Designing an antibody against a bacterial heavy-metal-associated domain-containing protein

The target is a bacterial heavy-metal-associated domain-containing protein, with this sequence: MTVDIKSKSIMCSGCAQTITKALMGVIGVKSVSVDVPKKTVTVDFDERTTSELVLRTVMIGAGYPPDA

The starting antibody Fv, numbered sequentially along each chain, is: VH: QVQLVQSGPEVKKPGTSMKISCKASGFTLDYAFTQWVRQARGQRLEWIGWIFGKFGLTNYAQKFQERVTITRDMSTSTAYMELSSLRSEDTAVYYCAALYFTEEMYEYWGQGTLVTVSS VL: DIQMTQSPSSLSASVGDRVTITCRASQSVGYFLNWYQQKPGRAPKLLIYAASKLQSGVPSRFSGSGSGTDFTLTISSLQPEDFATYYCQQLFYTPLTFGQGTKLEIK

Here is the predicted structure of the unmutated complex.
């Protein structure tokens, strides 16, 4: 399953690396890509193992709260 | 059996440091957010910070940023919170709580640790 | 910091009553809101997460609603064991702040 999560806080490649590291640490996440210009994180994950709620919470914890 | 067990109560003098342990059993901290919260007598719960994810990323409330360190030891499934430069207003019950995620959210709390700071 | 304001600060109710507690955020937190029950001398217990999702093992008389800035915890038929203080917590932006609490007393 794939979701796009936007966050205005994504400003640079350093942000992208932090977000990727945080999300790749979640069980069931298969891949993460971050489009810095679009401020969008794309996550491919196993919805039997994790959820969008978890992914958004991880982004909050990493200091990149998703847009409301 | 899932639980978090915290270290025992402490009595400290102002200006010293304290360090509380929080041992998880029945789950691993790799896939959990471990937050630290305190509650002074008659006061609301106050969030201190958390450590999360496989790589131990931390975030602290600005009020505590200069005095708090949250760490964990993955081999013992134990989280730690150290607060330095203690003051009398740091007297509180300190809790650890772990948010363990699958498609549902599970949250487990430690029993609390009373820290008393007195001159 | 996002301020969380609960209403009422305290209330008295009888067994069997329907009880409603509100929580208001100073800015939108989406659905990132938890409700907790705390009994004297004990750690808080999670009741509701993501504004409306019931934690496993929590009685179905508890429910949550709302999003954005206004949230409600409802107890549909108050039981003696529900005597406690209730807190909301926003999980949208650090520090992950709590409301001041609502003390529920048995009349």
């Amino acid at each position: 399953m794939t979701v796009d999560i936007k966050s205005k806080s994504i400003m640079c490649s350093g942000c992208a690396q932090t977000i990727t590291k945080a999300l790749m640490g979640v069980i069931g996440v298969k891949s993460v890509s971050v489009d810095v210009p679009k401020k969008t994180v794309t996550v491919d994950f196993d919805e039997r193992t994790t959820s969008e709620l978890v992914l958004r919470t991880v982004m909050i914890g990493a200091g990149y709260p998703p847009d409301a | 059996q899932v639980q978090l067990v915290q270290s025992g109560p402490e009595v400290k003098k102002p200006g010293t440091s304290m360090k509380i342990s929080c041992k998880a059993s029945g789950f691993t901290l790799d896939y959990a957010f471990t937050q630290w919260v305190r509650q002074a007598r008659g006061q609301r719960l106050e969030w201190i910070g958390w450590i999360f994810g496989k790589f131990g990323l931390t975030n602290y409330a600005q009020k505590f940023q200069e005095r708090v360190t949250i760490t964990r030891d993955m081999s013992t499934s134990t989280a730690y919170m150290e607060l330095s430069s203690l003051r009398s207003e740091d007297t509180a019950v300190y809790y650890c709580a772990a948010l363990y995620f699958t498609e549902e959210m599970y949250e487990y709390w430690g029993q609390g640790t009373l820290v008393t700071v007195s001159s | 910091d996002i301020q969380m304001t609960q209403s009422p600060s305290s209330l008295s109710a009888s067994v069997g009553d329907r009880v409603t507690i509100t929580c208001r955020a100073s800015q939108s937190v989406g659905y990132f809101l938890n409700w907790y029950q705390q009994k004297p001398g004990r750690a808080p217990k999670l009741l509701i997460y993501a504004a409306s999702k019931l934690q496993s093992g929590v009685p179905s008389r508890f429910s949550g609603s709302g999003s954005g800035t206004d949230f409600t915890l409802t107890i549909s038929s108050l039981q003696p064991e529900d005597f406690a203080t209730y807190y909301c917590q926003q999980l949208f932006y650090t520090p992950l702040t709590f409301g001041q609490g609502t003390k529920l007393e048995i009349k």

All the structures and binding outcomes here come from computer prediction, and none has been measured in an assay.

We begin with VH T102K, VL S28A and VL Y93M, and the variant is expected to be a weaker binder than the start. VH T102 and VL S28 only graze the target, whereas VL Y93 rests against the target's P65. Aromatic rings pair well with proline, so a flexible methionine may be a poor substitute. The variant has no reliable pose to confirm this, and the start remains the running best.

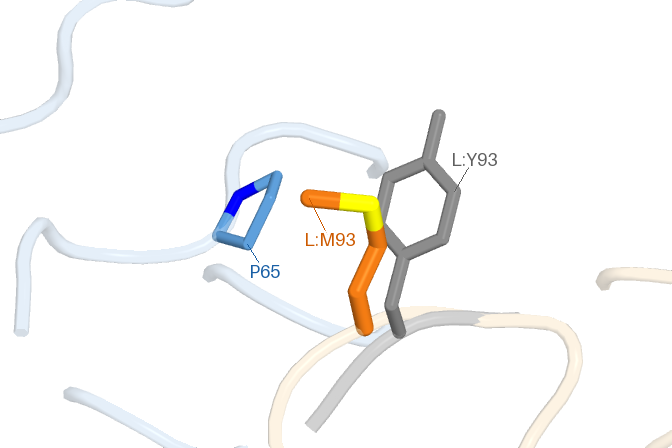
VL Y93M beside the target's P65, with the old side chain in gray, the new one in orange and target residues in blue. Each close-up shows one of several predicted models, with close polar atoms joined by dashes; the text follows the consensus of the predictions, so the two can differ.

Round two combines VH Y31V and F52W with VL Y31L and F92W, a set predicted to be damaging. All four original rings touch the target: VH Y31 at I27, VH F52 at A22, G61 and A62, VL Y31 at L53, and VL F92 at P65. Two shrink and two grow, which could leave gaps and crowding at once, but the new pose is too uncertain to tell.

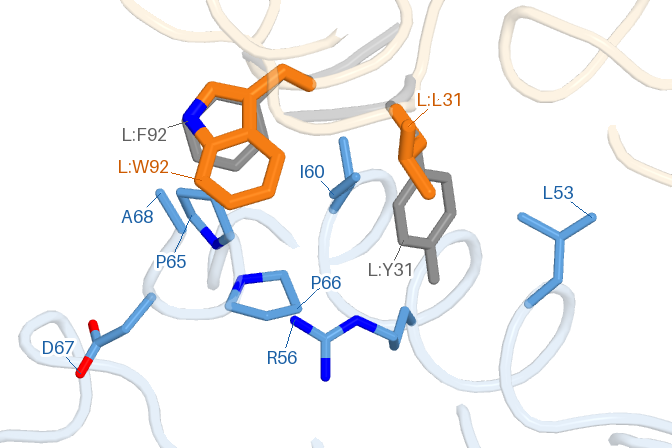
VL F92W and Y31L, laid onto the earlier pose, near the target's L53, R56, I60 and P65 to A68.

With VH F55P and E103L, we get what is expected to be a stronger binder. Proline keeps the contact that VH F55 makes with the target's K21. Where glutamate only brushes the target's loop from E47 to S51, leucine settles against R48, T49 and T50, and its backbone hydrogen-bonds to that of T49. Removing a negative charge near the target's E47 may help too, though the two mutations are not tested apart. Both go into the new running best.

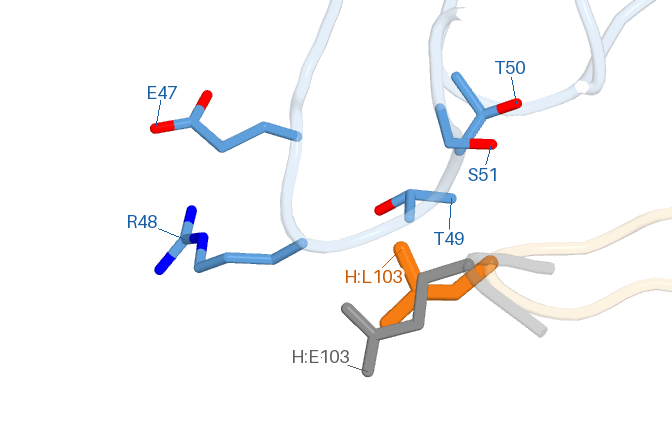
VH E103L beside the target's loop from E47 to S51.

Next come VH F52N, L57P and L103Y, together with VL F32G, and the combination is predicted to be severely damaging. In the running best, VH F52 and L57 cover the target's A22, VH L103 holds the loop, and VL F32 spans the target's L53, R56, T57 and I60. Asparagine and glycine give up much of that nonpolar surface, a plausible reason why no dependable pose emerges.

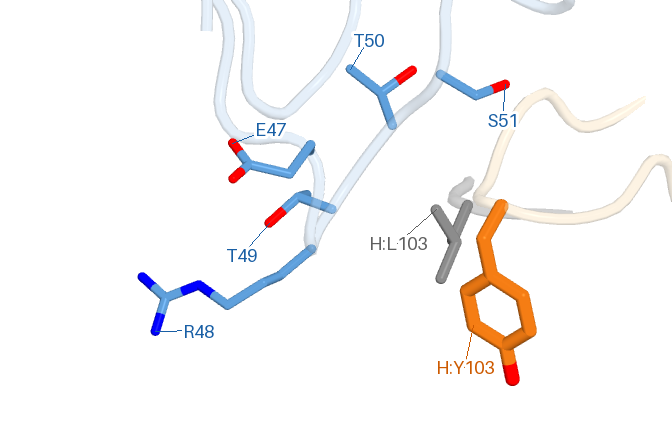
VH L103Y, laid onto the earlier pose, beside the target's E47 to S51.

Round five brings VH F101L, VL K53R and VL L96V, and this design is expected to be a much stronger binder. Leucine at VH 101 keeps the target's V58 but lets go of V54. Arginine at VL 53 lies against the target's L53, as lysine does, and VL 96 makes no lasting contact either way. Elsewhere, VH L103 gains the target's S51, while VH M105 loses T57 and VL Y93 loses P65. These contacts do not explain so large a gain. All three mutations are carried forward.

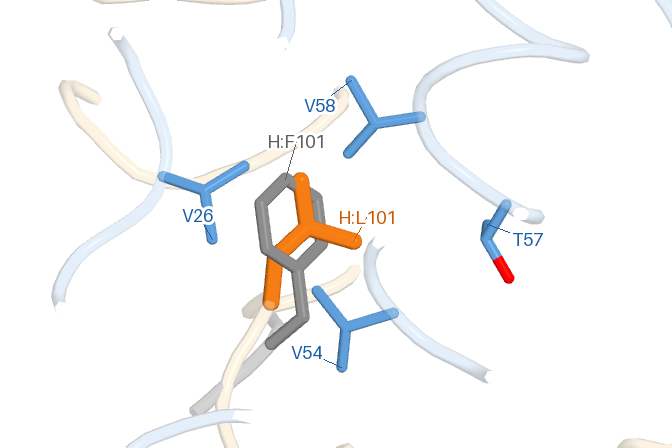
VH F101L among the target's V26, V54, T57 and V58.

Now we try VH Y31R, VL Y49L and VL R53S, which together are predicted to be damaging. Arginine still reaches the target's I27, but the shorter side chains at VL 49, a framework position, and VL 53 both fall away from the target's L53. Uncovering that leucine probably costs something, although the VH L103 backbone bond to the target's T49 also disappears. The running best stays.

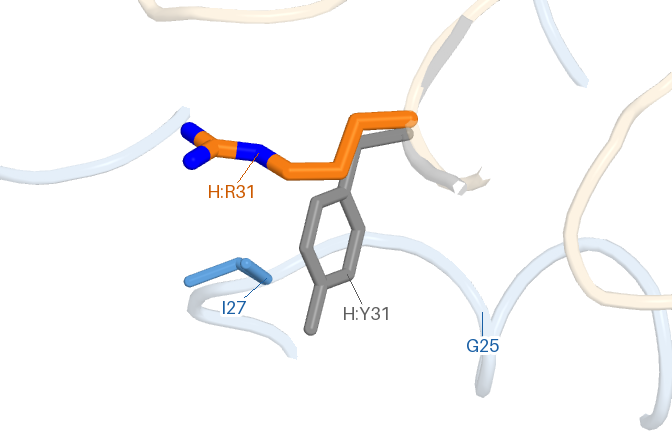
VH Y31R next to the target's G25 and I27.

The pair VH W50Y and VL Y31E is predicted to be tolerated, with no real change. Like tryptophan, tyrosine at VH 50 lies on the target's G61, and it adds a hydrogen bond to that residue's backbone. Glycine has no side chain, so it leaves room for a flat ring against the helix. Glutamate at VL 31 gives up the tyrosine's packing on the target's L53 and its hydrogen bond to R56. Gain and loss may cancel, and neither mutation is kept.

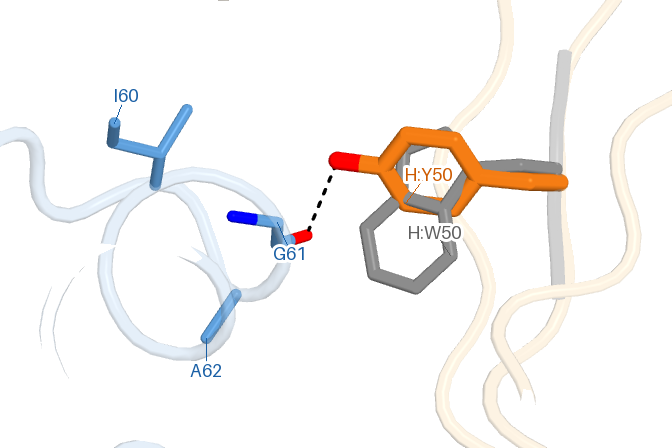
VH W50Y by the target's I60, G61 and A62.

Round eight makes VH K54G, L57I and L103P, plus VL F92Y, and predicted binding stays about level. VH 54 loses only a glancing touch on the target's G25, and isoleucine at VH 57 keeps K21 and A22 but not T18. Proline at VH 103, which has no backbone NH, loses the hydrogen bond to the target's T49 yet packs on T49 and T50. Tyrosine at VL 92 trades the target's I60 for a hydrogen bond to the P66 backbone. We keep the running best.

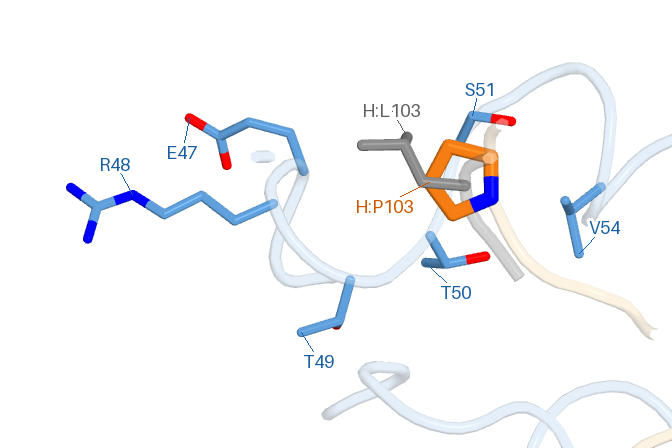
VH L103P alongside the target's E47 to S51 and V54.

For VH F52L, VH L57I and VL F92K, the change is predicted to be advantageous. Leucine at VH 52 retains the target's A22 and V58 while releasing G25 and V26, and isoleucine at VH 57 now meets T18 and A62. At VL 92, packing on the target's I60, P65 and P66 gives way to hydrogen bonds with the backbone of P66 and D67. A lysine amine suits a loop's exposed carbonyls, which may contribute to the gain. VL Y93 also returns to the target's P65. This trio enters the running best.

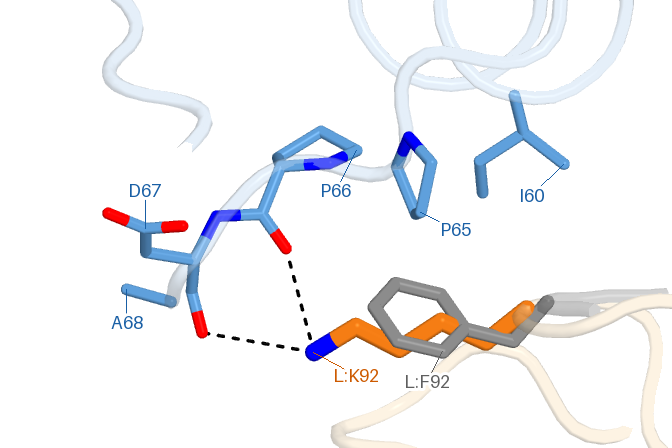
VL F92K near the target's I60 and P65 to A68.

Adding VH F33R, T58A and Y100V along with VL T94I gives a design expected to be a stronger binder again. Of these positions, only VH 33 holds steady contacts beforehand, with the target's T57 and G61, and arginine merely skims them. Meanwhile VH L52 gains the target's G61, and VH L101 gains T57 and V58. The benefit may be indirect, through a reseating of the binder's loops. All four mutations are adopted.

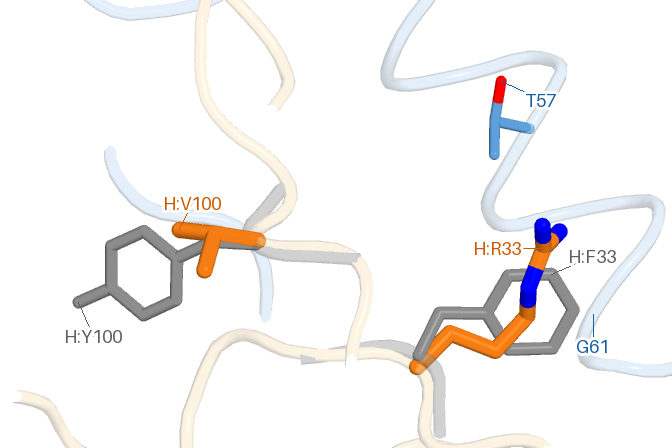
VH F33R and Y100V with the target's T57 and G61.

Round eleven takes VH Y31F, L52F and I57L with VL F32V, and a far weaker binder is expected. The pose becomes unreliable. VH 52 and 57 simply revert to residues that earlier designs accommodate, and VH 31, by the target's I27, loses only a hydroxyl. Suspicion therefore falls on VL 32, where valine may be too short to cover the target's R56 and I60.

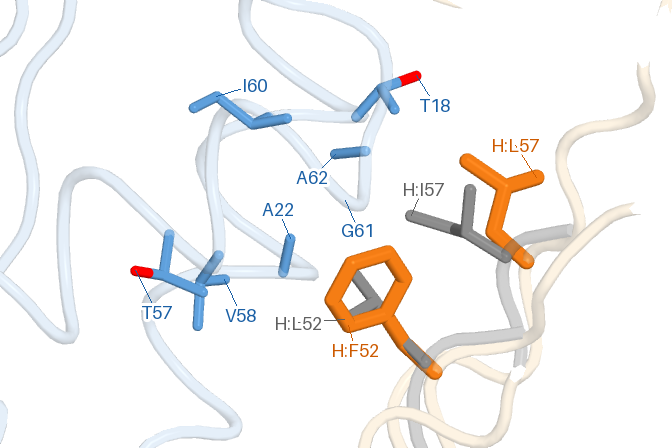
VH L52F and I57L, laid onto the earlier pose, near the target's T18, A22, V58, G61 and A62.

Then VH W50I and L101I are tried, and the effect is predicted to be very damaging. In the running best, VH W50 packs on the target's I60 and G61 and hydrogen-bonds to the G61 backbone. Isoleucine offers neither a ring nor a side-chain donor. At VH 101, branching closer to the backbone might also disturb the fit against the target's T57 and V58. With no trustworthy pose, both explanations stay open.

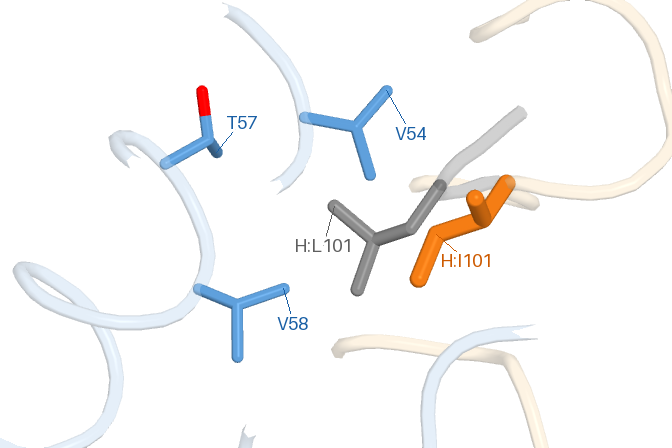
VH L101I, laid onto the earlier pose, by the target's V54, T57 and V58.

Putting in VH W50T, VH L52Q and VL K92N yields what is expected to be a much weaker binder. Threonine at VH 50 has no stable hold on the target. Glutamine at VH 52 exchanges packing on the target's G61 and A62 for a hydrogen bond to the A22 backbone. Asparagine, shorter than lysine, loses the bonds to the target's P66 and D67. VH R33 picks up a bond to the target's T57 backbone, but the new polar contacts apparently cannot repay these losses.

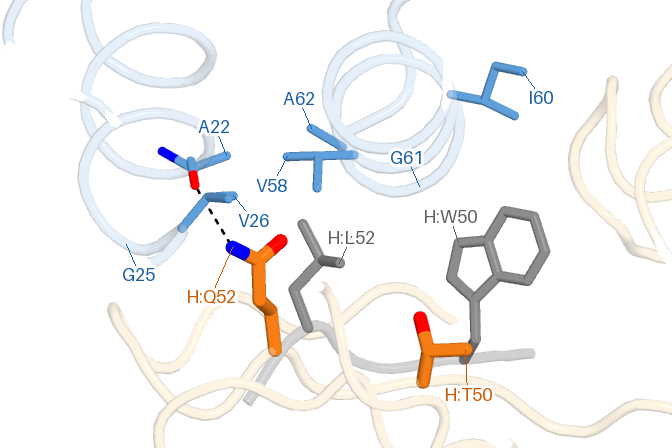
VH L52Q and W50T near the target's A22, G25, V58 and I60 to A62.

Round fourteen joins VH W50L to VL F32D and L91R, and it is predicted to be highly damaging. Both rings flanking the target's I60 are gone, and VL 91, which only grazes that residue, becomes charged. Aspartate might seem a partner for the target's R56, but no credible pose supports that pairing. Charges probably sit badly against the nonpolar I60.

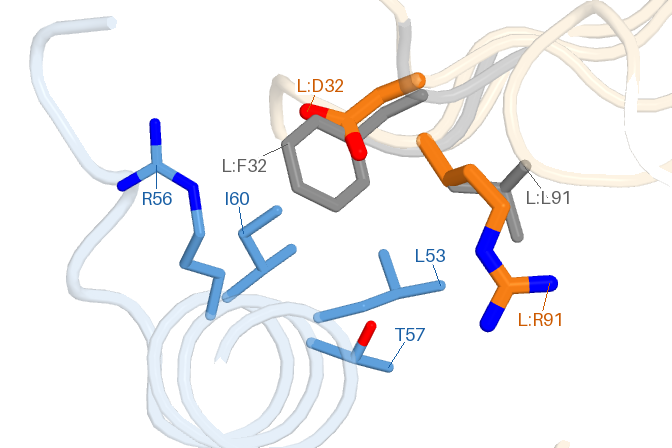
VL F32D and L91R, laid onto the earlier pose, by the target's L53, R56, T57 and I60.

From VH Y31M, VH W50D and VL F32T, we also expect a far weaker binder. Methionine replaces the ring on the target's I27, while small polar side chains replace those on R56, I60 and G61. The model cannot place this variant confidently, but aspartate would likely be an awkward neighbor for the target's G61 carbonyl, since both accept hydrogen bonds.

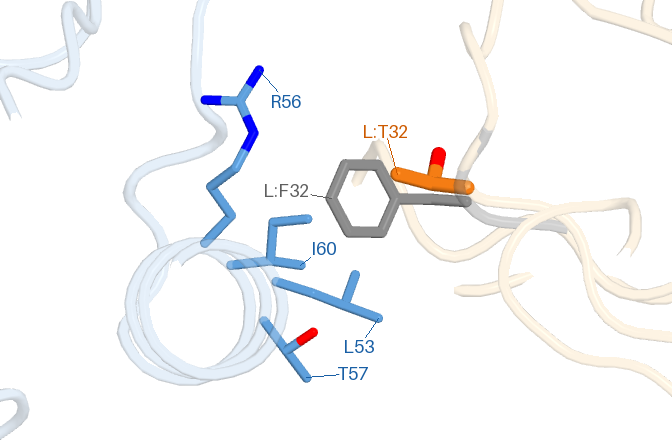
VL F32T, laid onto the earlier pose, by the target's L53, R56, T57 and I60.

The set VH W50N, VH N59R and VL F32L is predicted to be heavily damaging. VH 59, previously just brushing the target's G61 to G63, grows larger. Asparagine at VH 50 can donate a hydrogen bond and leucine at VL 32 stays hydrophobic, but neither has a broad ring to lay beside the target's I60. The pose is uncertain, so that reading is tentative.

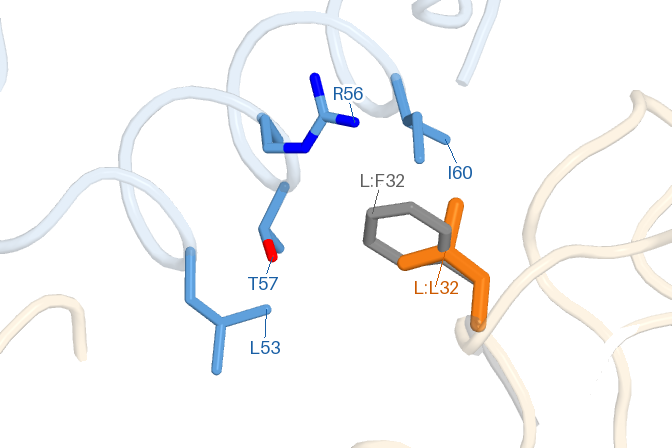
VL F32L, laid onto the earlier pose, near the target's L53, R56, T57 and I60.

In round seventeen, VL Y31L and L91F are predicted to be tolerated, leaving things about even. VL 31 loses its packing on the target's L53 and its hydrogen bond to R56, while phenylalanine at VL 91 turns a light touch on I60 into real packing. One may offset the other, and the running best is unchanged.

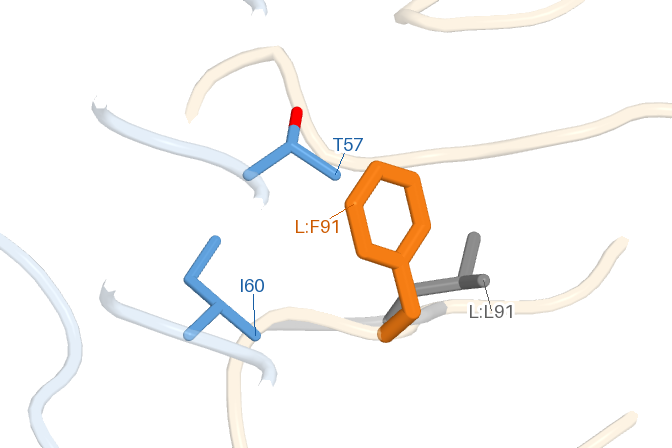
VL L91F beside the target's T57 and I60.

The best design overall is the one from round ten, which has a confidently modelled interface and is expected to be a much stronger binder than the start: VH: QVQLVQSGPEVKKPGTSMKISCKASGFTLDYARTQWVRQARGQRLEWIGWILGKPGIANYAQKFQERVTITRDMSTSTAYMELSSLRSEDTAVYYCAALVLTLEMYEYWGQGTLVTVSS VL: DIQMTQSPSSLSASVGDRVTITCRASQSVGYFLNWYQQKPGRAPKLLIYAASRLQSGVPSRFSGSGSGTDFTLTISSLQPEDFATYYCQQLKYIPVTFGQGTKLEIK

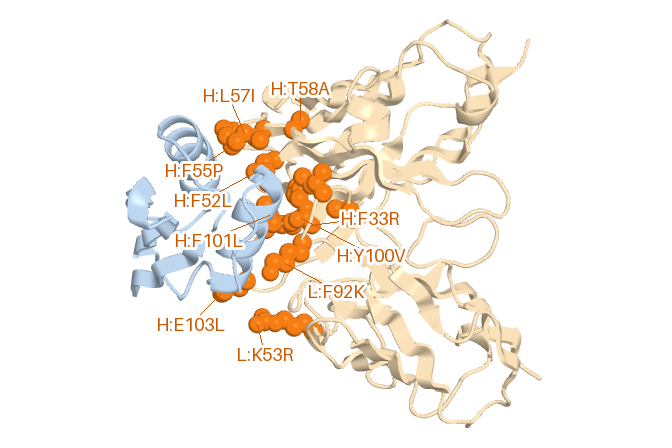
The final complex, with the target in pale blue, the binder in pale orange and side chains that differ from the start as orange spheres.

So what does this target want? Above all, the predictions favor covering its helix from L53 to A62. That means an aromatic hydrogen-bond donor at VH 50, tryptophan or tyrosine, over the target's G61, and phenylalanine at VL 32 against R56 and I60. Medium-sized nonpolar side chains at VH 52, 57, 101 and 105 fill in along the helix, while VL Y49, A50 and R53 surround the target's L53.

At the edges, the predictions favor VH Y31 on the target's I27, VH P55 on K21 and A22, and leucine or proline at VH 103 against the T50 loop. On the light chain they favor VL Y93 on the target's P65 and a lysine at VL 92 reaching the backbone of P66 and D67. VL 31 appears more forgiving.

The predictions argue against stripping cover from the target's L53 and against small polar residues at VH 52. Most consistently, every variant that removes the ring at VH 50 or VL 32 is predicted to be far weaker. Those mutations always come with others, so neither position is isolated, but keeping both rings is the safest choice.